# An antibody against a transposon protein, one side chain at a time

The target is a sequence, possibly a single domain, from the retrovirus-related Pol polyprotein of transposon opus in Nephilidae spiders. The site is mostly helical, with a short connecting loop and both hydrophobic and charged residues.

Target: MVRLLTVKIPNKSDGWDYFFSSLEKAFASENVSDELKPKVLLCMLGDKVSNLLVNLGEEELKDYESLKQVVLKEYEPSPKIC

Starting antibody Fv: VH: QVQLVQSGAEVKKPGSSVKVSCKASGGPIIYFPISWVRQAPGQGLEWMGWILLLIDMANYAQKFQGRVIITADESSNTAYMELNSLKSEDTAVYYCAKITVRRDPYNPSHVIAVMDIWGQGTMVTVSS VL: DIVLTQTPLSLPVSLGDQASISCRSSQSLVNSNGDDALHWYLQKPGQSPKLLIYKASTRFSGVPDRFSGSGSGTDFTLKISRVEAEDLGVYFCSQILRLPSITFGAGTKLELK

Backbone model:
Amino acid sequence: MVRLLTVKIPNKSDGWDYFFSSLEKAFASENVSDELKPKVLLCMLGDKVSNLLVNLGEEELKDYESLKQVVLKEYEPSPKIC
Amino acid sequence: QVQLVQSGAEVKKPGSSVKVSCKASGGPIIYFPISWVRQAPGQGLEWMGWILLLIDMANYAQKFQGRVIITADESSNTAYMELNSLKSEDTAVYYCAKITVRRDPYNPSHVIAVMDIWGQGTMVTVSS
Amino acid sequence: DIVLTQTPLSLPVSLGDQASISCRSSQSLVNSNGDDALHWYLQKPGQSPKLLIYKASTRFSGVPDRFSGSGSGTDFTLKISRVEAEDLGVYFCSQILRLPSITFGAGTKLELK
């Protein structure tokens, strides 16, 4: 059972897949409603929210999957162009 | 379409407090930041702070830190700005404004934040 | 903090003149997508500010094409090709590169000679 209190923000860019996998398991085990998921993710991001705010429209604040993509775009490394 | 309607003009004495309201219609305020901006007579615009109610996050300009409190109430769809320890230099029109994240129609992942919807303003006069 | 410096602070014109207003930023306003987070507002007498141009050069809905914005990075210009009476007022540049930081230029008053 993965609990929300045990899910931690990665301190390296390559930890985001594990973070989101853990978070989504915790959402399922704790029966978090779809409506609450964006709020929970934003609260967990803490200080990192400031970096995202100019990219968070109403759609992202209402929809977890949209919010997840903004987080990944900001913090997950881009593939190098060859 | 979101609209912002502010409370009426106020006359206050030095040392008192004022609380200006900003009621939104056309959309729930929990899903967009509300910013507060003031303008002294004949002067420019001065950002005071903003709130995102969804996560109860408020930020304040350094000049106002400790004197301003920005709150919002979901049930009334209303944001508030309270300014304490008023001085004559706080005489100004106080605006609320919605921060909107606009998308590029040709590249939807490209967005920009802008204040596109403003309240009508609330005149606050501080005099003895 | 990002400082925006507008010049001139007062711009006397005759109707039909071309007008040009400058805004210089203390830091680059280019965001991660390559867009400039610089916006222009007009405040007519007795009114709240109204958005004219966002992203340095994109006209907001309903804004006449006599208004144009240009520039990038730290140097920006608003031009009015033929000033009309309804264009009189105070023009502000503003930046929202990263929240919570929001700043404005001091304003440029466009007024009749």
């Amino acid at each position: 059972m993965v609990r929300l209190l045990t899910v931690k923000i990665p301190n390296k860019s390559d930890g985001w897949d594990y973070f989101f996998s853990s978070l989504e398991k915790a959402f399922a085990s704790e029966n978090v409603s779809d409506e609450l998921k964006p709020k929970v993710l934003l609260c967990m991001l803490g200080d990192k929210v400031s970096n995202l705010l100019v990219n968070l429209g109403e759609e992202e604040l209402k929809d977890y999957e949209s919010l997840k993509q903004v987080v990944l775009k900001e913090y997950e490394p881009s593939p190098k162009i060859c | 379409q979101v609209q912002l309607v502010q409370s009426g003009a106020e006359v206050k004495k030095p040392g008192s407090s004022v609380k200006v309201s900003c009621k939104a219609s056309g959309g729930p305020i929990i899903y967009f930041p509300i910013s507060w901006v003031r303008q002294a007579p004949g002067q420019g615009l001065e950002w005071m702070g903003w709130i995102l109610l969804l996560i109860d996050m408020a930020n304040y300009a350094q000049k106002f830190q400790g004197r301003v409190i920005i709150t919002a109430d979901e049930s009334s769809n209303t944001a508030y700005m309270e300014l304490n320890s008023l001085k004559s230099e706080d005489t100004a029109v106080y605006y609320c404004a919605k921060i909107t994240v606009r998308r590029d129609p040709y590249n939807p992942s490209h967005v920009i934040a802008v204040m596109d919807i403003w309240g009508q303003g609330t005149m606050v006069t501080v005099s003895s | 903090d990002i400082v925006l410096t507008q010049t001139p602070l007062s711009l006397p014109v005759s109707l039909g003149d071309q007008a040009s207003i400058s805004c210089r930023s203390s830091q680059s306003l280019v965001n991660s997508n390559g867009d400039d987070a610089l916006h222009w507002y007009l405040q007519k007498p007795g009114q709240s500010p109204k958005l004219l141009i966002y992203k340095a050069s994109t006209r907001f809905s309903g804004v006449p094409d006599r208004f144009s914005g240009s520039g990038s990075g730290t140097d920006f210009t608003l031009k009015i090709s033929r000033v009309e009476a309804e264009d009189l007022g105070v023009y502000f540049c503003s930046q929202i590169l990263r929240l919570p930081s929001i700043t404005f230029g001091a304003g440029t008053k466009l007024e009749l000679k």

H: and L: mark the antibody's heavy and light chains, and target residues have no prefix. Numbering is sequential along each chain. Every structure and binding outcome here comes from computation, with nothing measured.

At the start, CDR-H2 and CDR-L3 cover hydrophobic target residues, including L42, L53, V54 and L61. CDR-H3 lies against the L56–G57 loop and reaches the acidic E59 and E60.

## The heavy chain around L61

The first design, H:L54→F, replaces a CDR-H2 leucine resting against K39 and L61. Predicted affinity increases. Phenylalanine keeps both contacts and adds P38 and L42, although H:I55 loses C43. The larger ring probably fills this patch better, and the design becomes the running best.

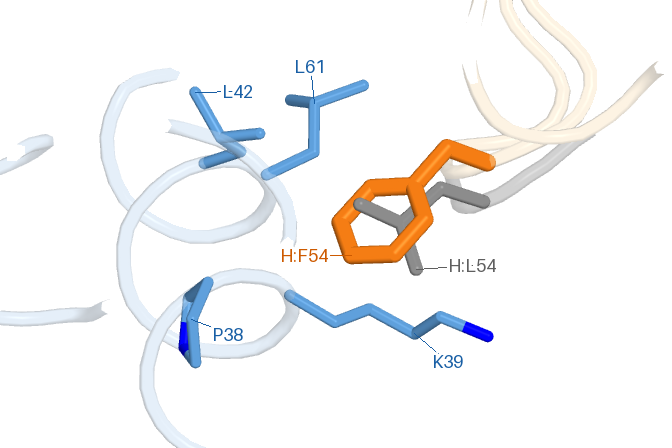
H:L54→F beside P38, K39, L42 and L61, with the old side chain gray, the new one orange and target residues blue. Here and below, any dashes link polar atoms that lie close in one sampled model; the text follows the consensus of the predictions, so the two can differ.

In CDR-H1, H:I30→T changes a residue that only grazes L61. Computed binding holds steady, and the mutation is not kept. Threonine makes no lasting contact, suggesting there was little to lose.

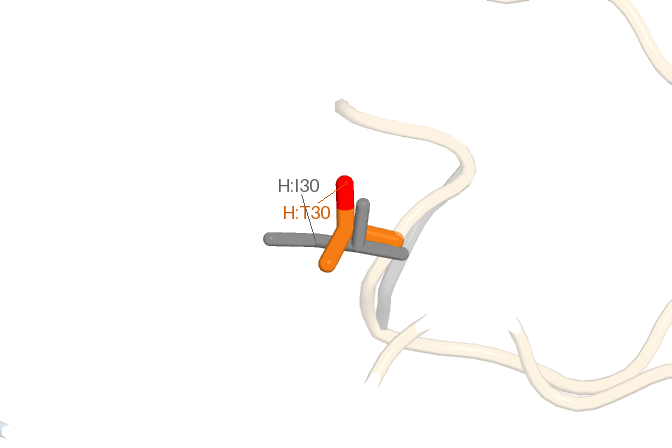
Close-up of H:I30→T.

## The L56–G57 loop and its surroundings

Next comes H:P33→Q/H:V101→R/L:R98→Q. The proline has no steady target contact, the valine lies against N55, L56 and G57, and the arginine forms a salt bridge with E74. The combination is predicted to stabilize the complex, and all three mutations join the running best.

H:R101 hydrogen-bonds to the backbone of L53, V54 and L56 while still covering the loop. H:Q33 has no steady partner, and L:Q98 merely brushes N51. Elsewhere, E58 gains a contact with H:F32 and a salt bridge with H:K98, while H:A113 leaves V54. Arginine's hydrogen-bond donors suit exposed backbone carbonyls, a plausible explanation, but no mutation here is tested alone.

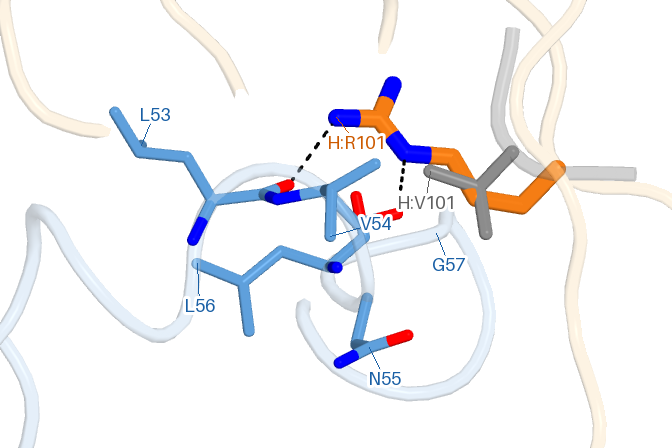
H:V101→R beside the target stretch from L53 to G57.

## Along K39 and L42

H:I30→Y replaces an isoleucine that now lightly touches K39. Predicted affinity stays about level, so isoleucine remains. Tyrosine hydrogen-bonds to K39, but a bond at the rim may do little more than replace one with water.

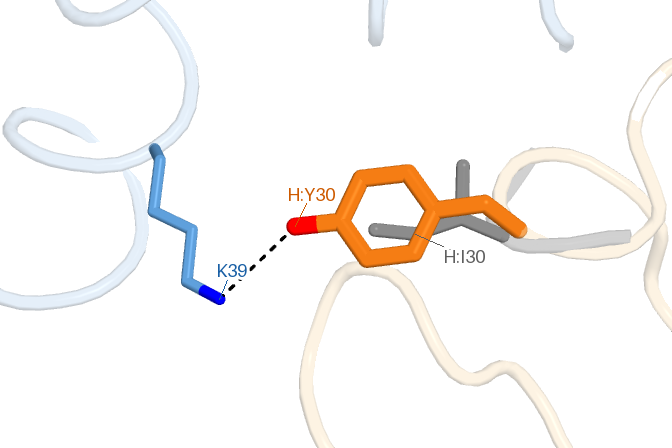
H:I30→Y beside K39.

H:I55→L reshapes a side chain sitting against L42. The modelled interaction is essentially unchanged, and the running best stands. Leucine also meets L42, while H:F54 trades its P38 contact for a backbone hydrogen bond to K39. Either isomer seems to serve.

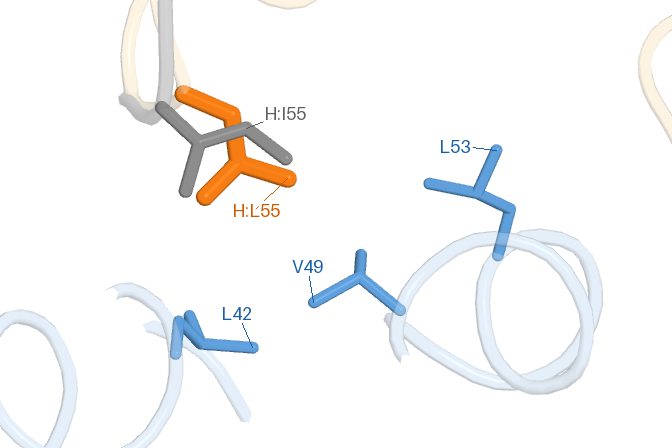
H:I55→L with L42, V49 and L53.

## The L53–V54 patch

In CDR-L3, L:L99→H alters a leucine covering L53 and V54. Computed binding goes down. Histidine touches the same pair, but H:V111 loses N55. A polar ring is probably a poorer match for these aliphatic side chains.

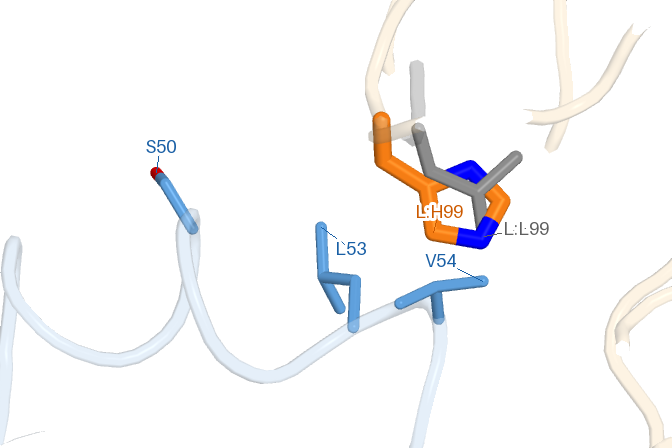
L:L99→H with S50, L53 and V54.

H:W50→Y/H:L52→I/L:L99→G changes that same leucine, along with a tryptophan against L53 and a leucine grazing L61. The modelled interaction gets much weaker. Tyrosine retains L53, isoleucine brushes L56, and glycine only skims S50, L53 and V54. New contacts form with V49 and the L56 backbone, but H:M57 loses L53, and E58 loses H:F32 and H:K98. Removing the L:L99 side chain plausibly leaves a gap, though the other mutations may contribute.

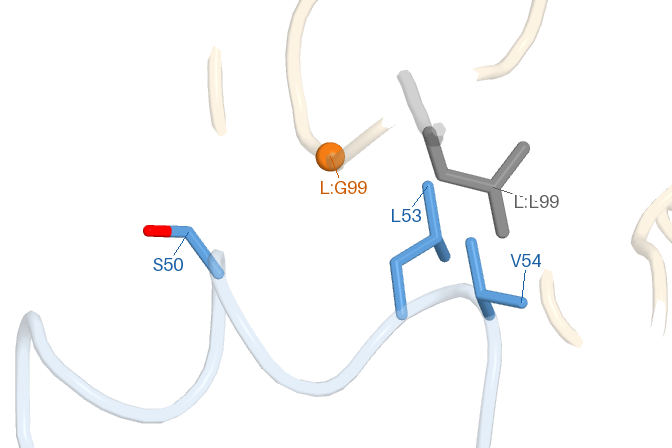
L:L99→G with S50, L53 and V54.

## From P38 across to E60

H:Y31→F/H:F54→G/H:R101→N involves all three heavy-chain loops. The tyrosine contacts E58, L61 and K62, the phenylalanine covers P38, K39, L42 and L61, and the arginine bonds to the target backbone. Predicted affinity decreases sharply. The antibody cannot be placed reliably, so its new contacts are unknown. Losing both the ring at H:54 and arginine's reach is a possible cause.

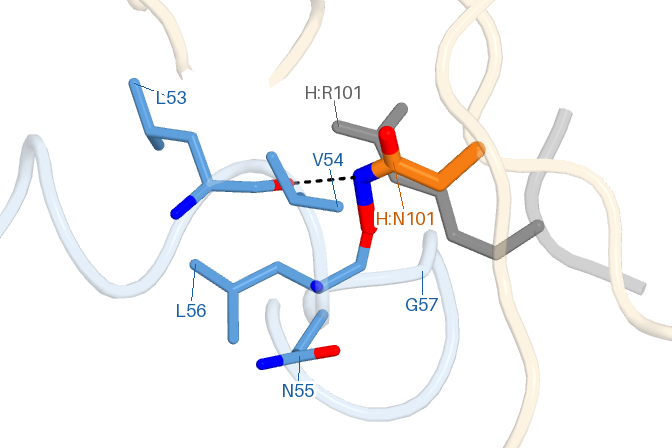
H:R101→N beside L53 through G57.

H:F54→V/H:R103→Y/H:S109→Q replaces the same phenylalanine, an arginine salt-bridged to E59 and E60, and a serine just reaching K73. The set is predicted to diminish binding. Valine retains only K39 and L61, tyrosine lies against E60 and hydrogen-bonds to it, and glutamine still only grazes K73. H:Y31 also loses E58. Reduced hydrophobic coverage and lost charge pairing could both matter.

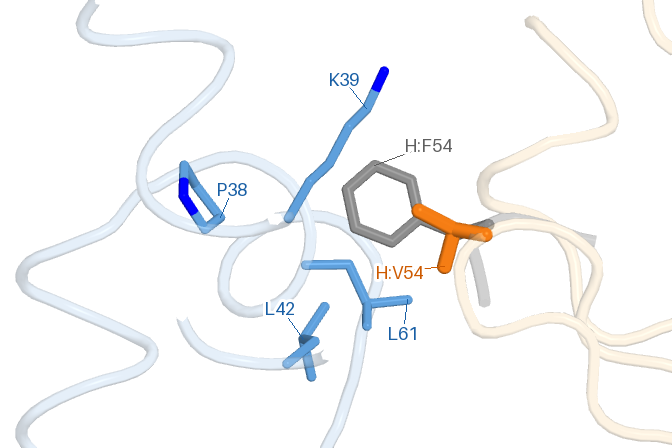
H:F54→V with P38, K39, L42 and L61.

H:F54→L/L:N33→L/L:Q98→E returns the phenylalanine to leucine, and changes an asparagine hydrogen-bonded to K73 and a glutamine brushing N51. Computed binding goes down steeply. H:L54 reaches only K39 and L61, L:L33 gives up the K73 bond and skims N55, and L:E98 grazes V54. H:Y31 and H:F32 both lose E58, and H:M57 shifts from L53 to V49. The first design suggests that the reversal explains part of the loss, and the missing hydrogen bond may add to it.

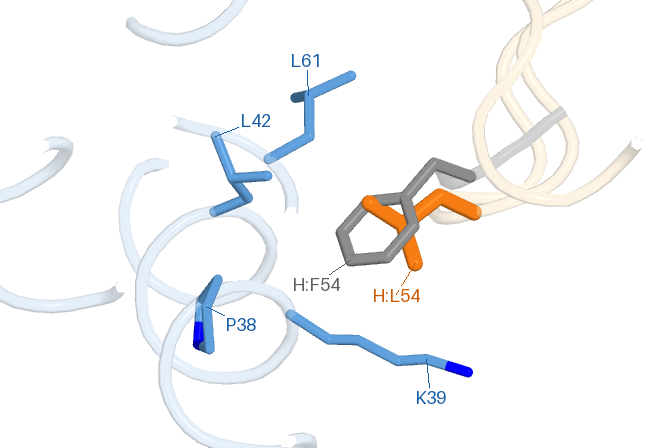
H:F54→L with P38, K39, L42 and L61.

## CDR-H1 and the neighbors of V54

H:P28→E changes a CDR-H1 proline with no lasting target contact. Predicted affinity hardly moves, and proline stays. Glutamate finds no partner either, so this position probably lies outside the interface.

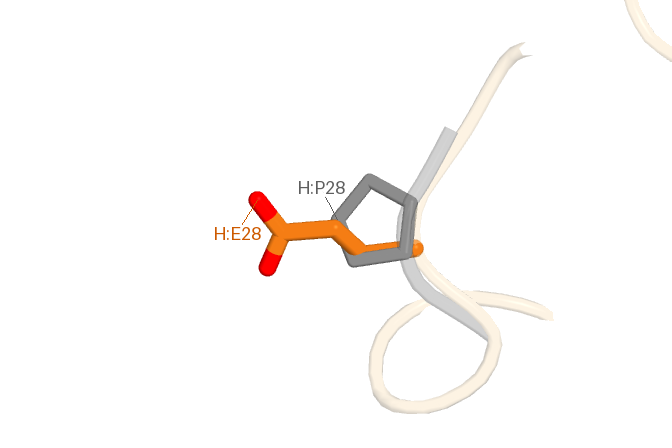
Close-up of H:P28→E.

L:L97→S swaps out a CDR-L3 leucine that just reaches V54. This is predicted to destabilize the complex. Serine makes no steady contact, and nearby L:L99 loses V54. L:L97 may therefore work indirectly, holding its neighbor in position.

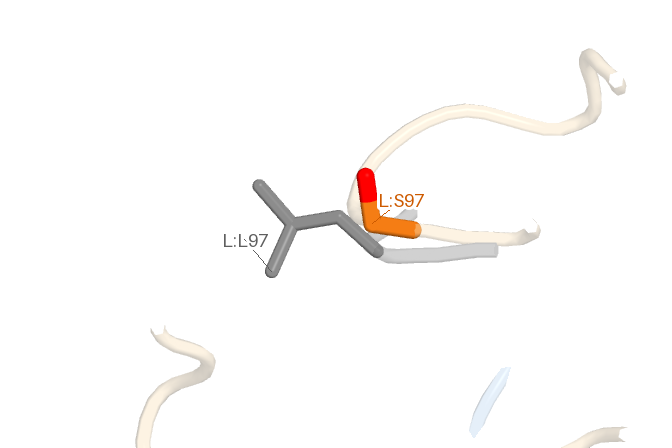
Close-up of L:L97→S.

H:I55→W/H:R101→N/L:L99→D replaces the isoleucine on L42, the arginine bonded to the backbone, and the leucine on L53 and V54. The modelled interaction gets far weaker. No reliable arrangement emerges, so contacts cannot explain the loss. Tryptophan's bulk, asparagine's short reach and a charge facing a hydrophobic patch are all candidates.

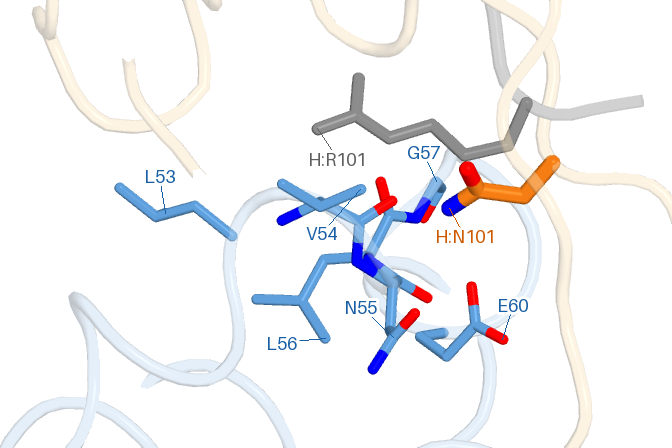
H:R101→N with L53 through G57, and E60.

## CDR-H2, CDR-H3 and CDR-L3

H:L52→Y enlarges a residue in glancing contact with L61. Computed binding is about the same, and leucine is retained. Tyrosine settles against L56 and L61 and hydrogen-bonds to the L56 backbone. H:F54 gains a backbone bond to K39, but H:I55 trades L42 for L61 and H:V111 loses N55. The gains and losses may cancel.

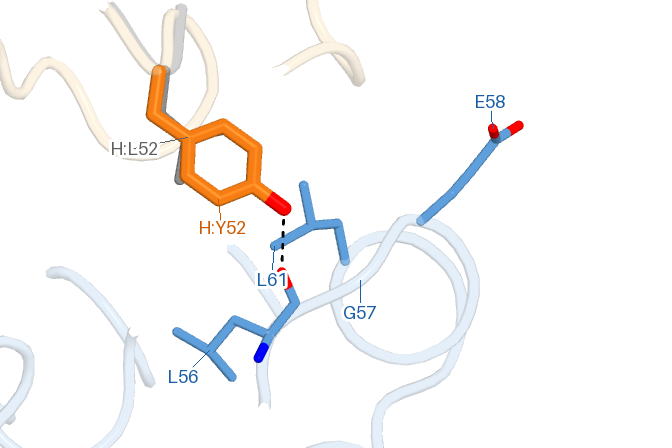
H:L52→Y with L56, G57, E58 and L61.

H:S109→A trims the serine that grazes K73. Predicted affinity shows no clear change, leaving the running best in place. Alanine touches K73 just as lightly, suggesting that the hydroxyl contributes little.

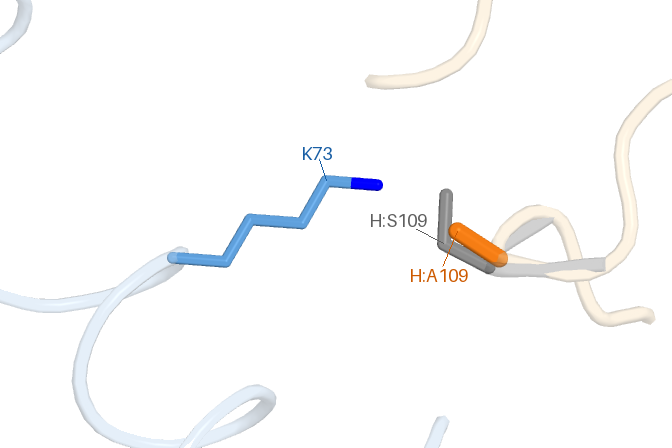
H:S109→A beside K73.

H:F54→T/H:R103→L/L:L99→P replaces the ring over P38, K39, L42 and L61, the arginine paired with E59 and E60, and the leucine on L53 and V54. Together they are predicted to diminish binding greatly. The antibody's placement is too uncertain to assign contacts, but lost packing, lost charge and a proline-constrained loop could each contribute.

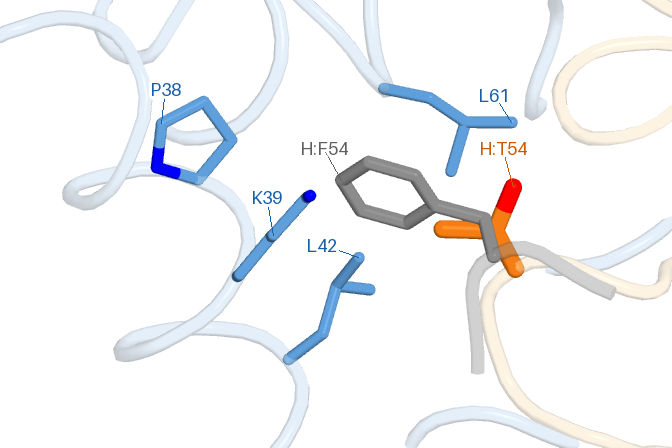
H:F54→T with P38, K39, L42 and L61.

## The whole interface

The best design overall is the third, carrying H:P33→Q/H:L54→F/H:V101→R/L:R98→Q. Its predicted binding is far stronger than the starting antibody's, and its interface is modelled with confidence.

Final design: VH: QVQLVQSGAEVKKPGSSVKVSCKASGGPIIYFQISWVRQAPGQGLEWMGWILLFIDMANYAQKFQGRVIITADESSNTAYMELNSLKSEDTAVYYCAKITRRRDPYNPSHVIAVMDIWGQGTMVTVSS VL: DIVLTQTPLSLPVSLGDQASISCRSSQSLVNSNGDDALHWYLQKPGQSPKLLIYKASTRFSGVPDRFSGSGSGTDFTLKISRVEAEDLGVYFCSQILQLPSITFGAGTKLELK

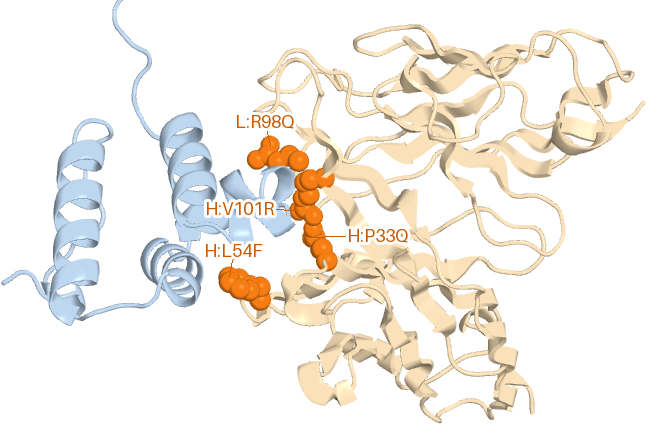
The final complex, with the target pale blue, the antibody pale orange and the mutated side chains as orange spheres.

The predictions favor an aromatic ring at H:54 to span P38, K39, L42 and L61, and leucine at L:99 to cover L53 and V54, apparently supported by L:L97. Single mutations back these preferences. Combined mutations also point, less certainly, to arginine at H:101 for the target backbone, arginine at H:103 for E59 and E60, and a hydrogen-bond acceptor at L:33 for K73. The best model also places H:W50 against L53 and surrounds E58 with H:Y31, H:F32 and H:K98.

The single substitutions tried at H:28, H:30, H:52, H:55 and H:109 make little predicted difference, even when they add hydrogen bonds. The predictions argue against shrinking H:54, making L:97 or L:99 polar, and combinations that strip away L:L99, H:R101 or H:R103.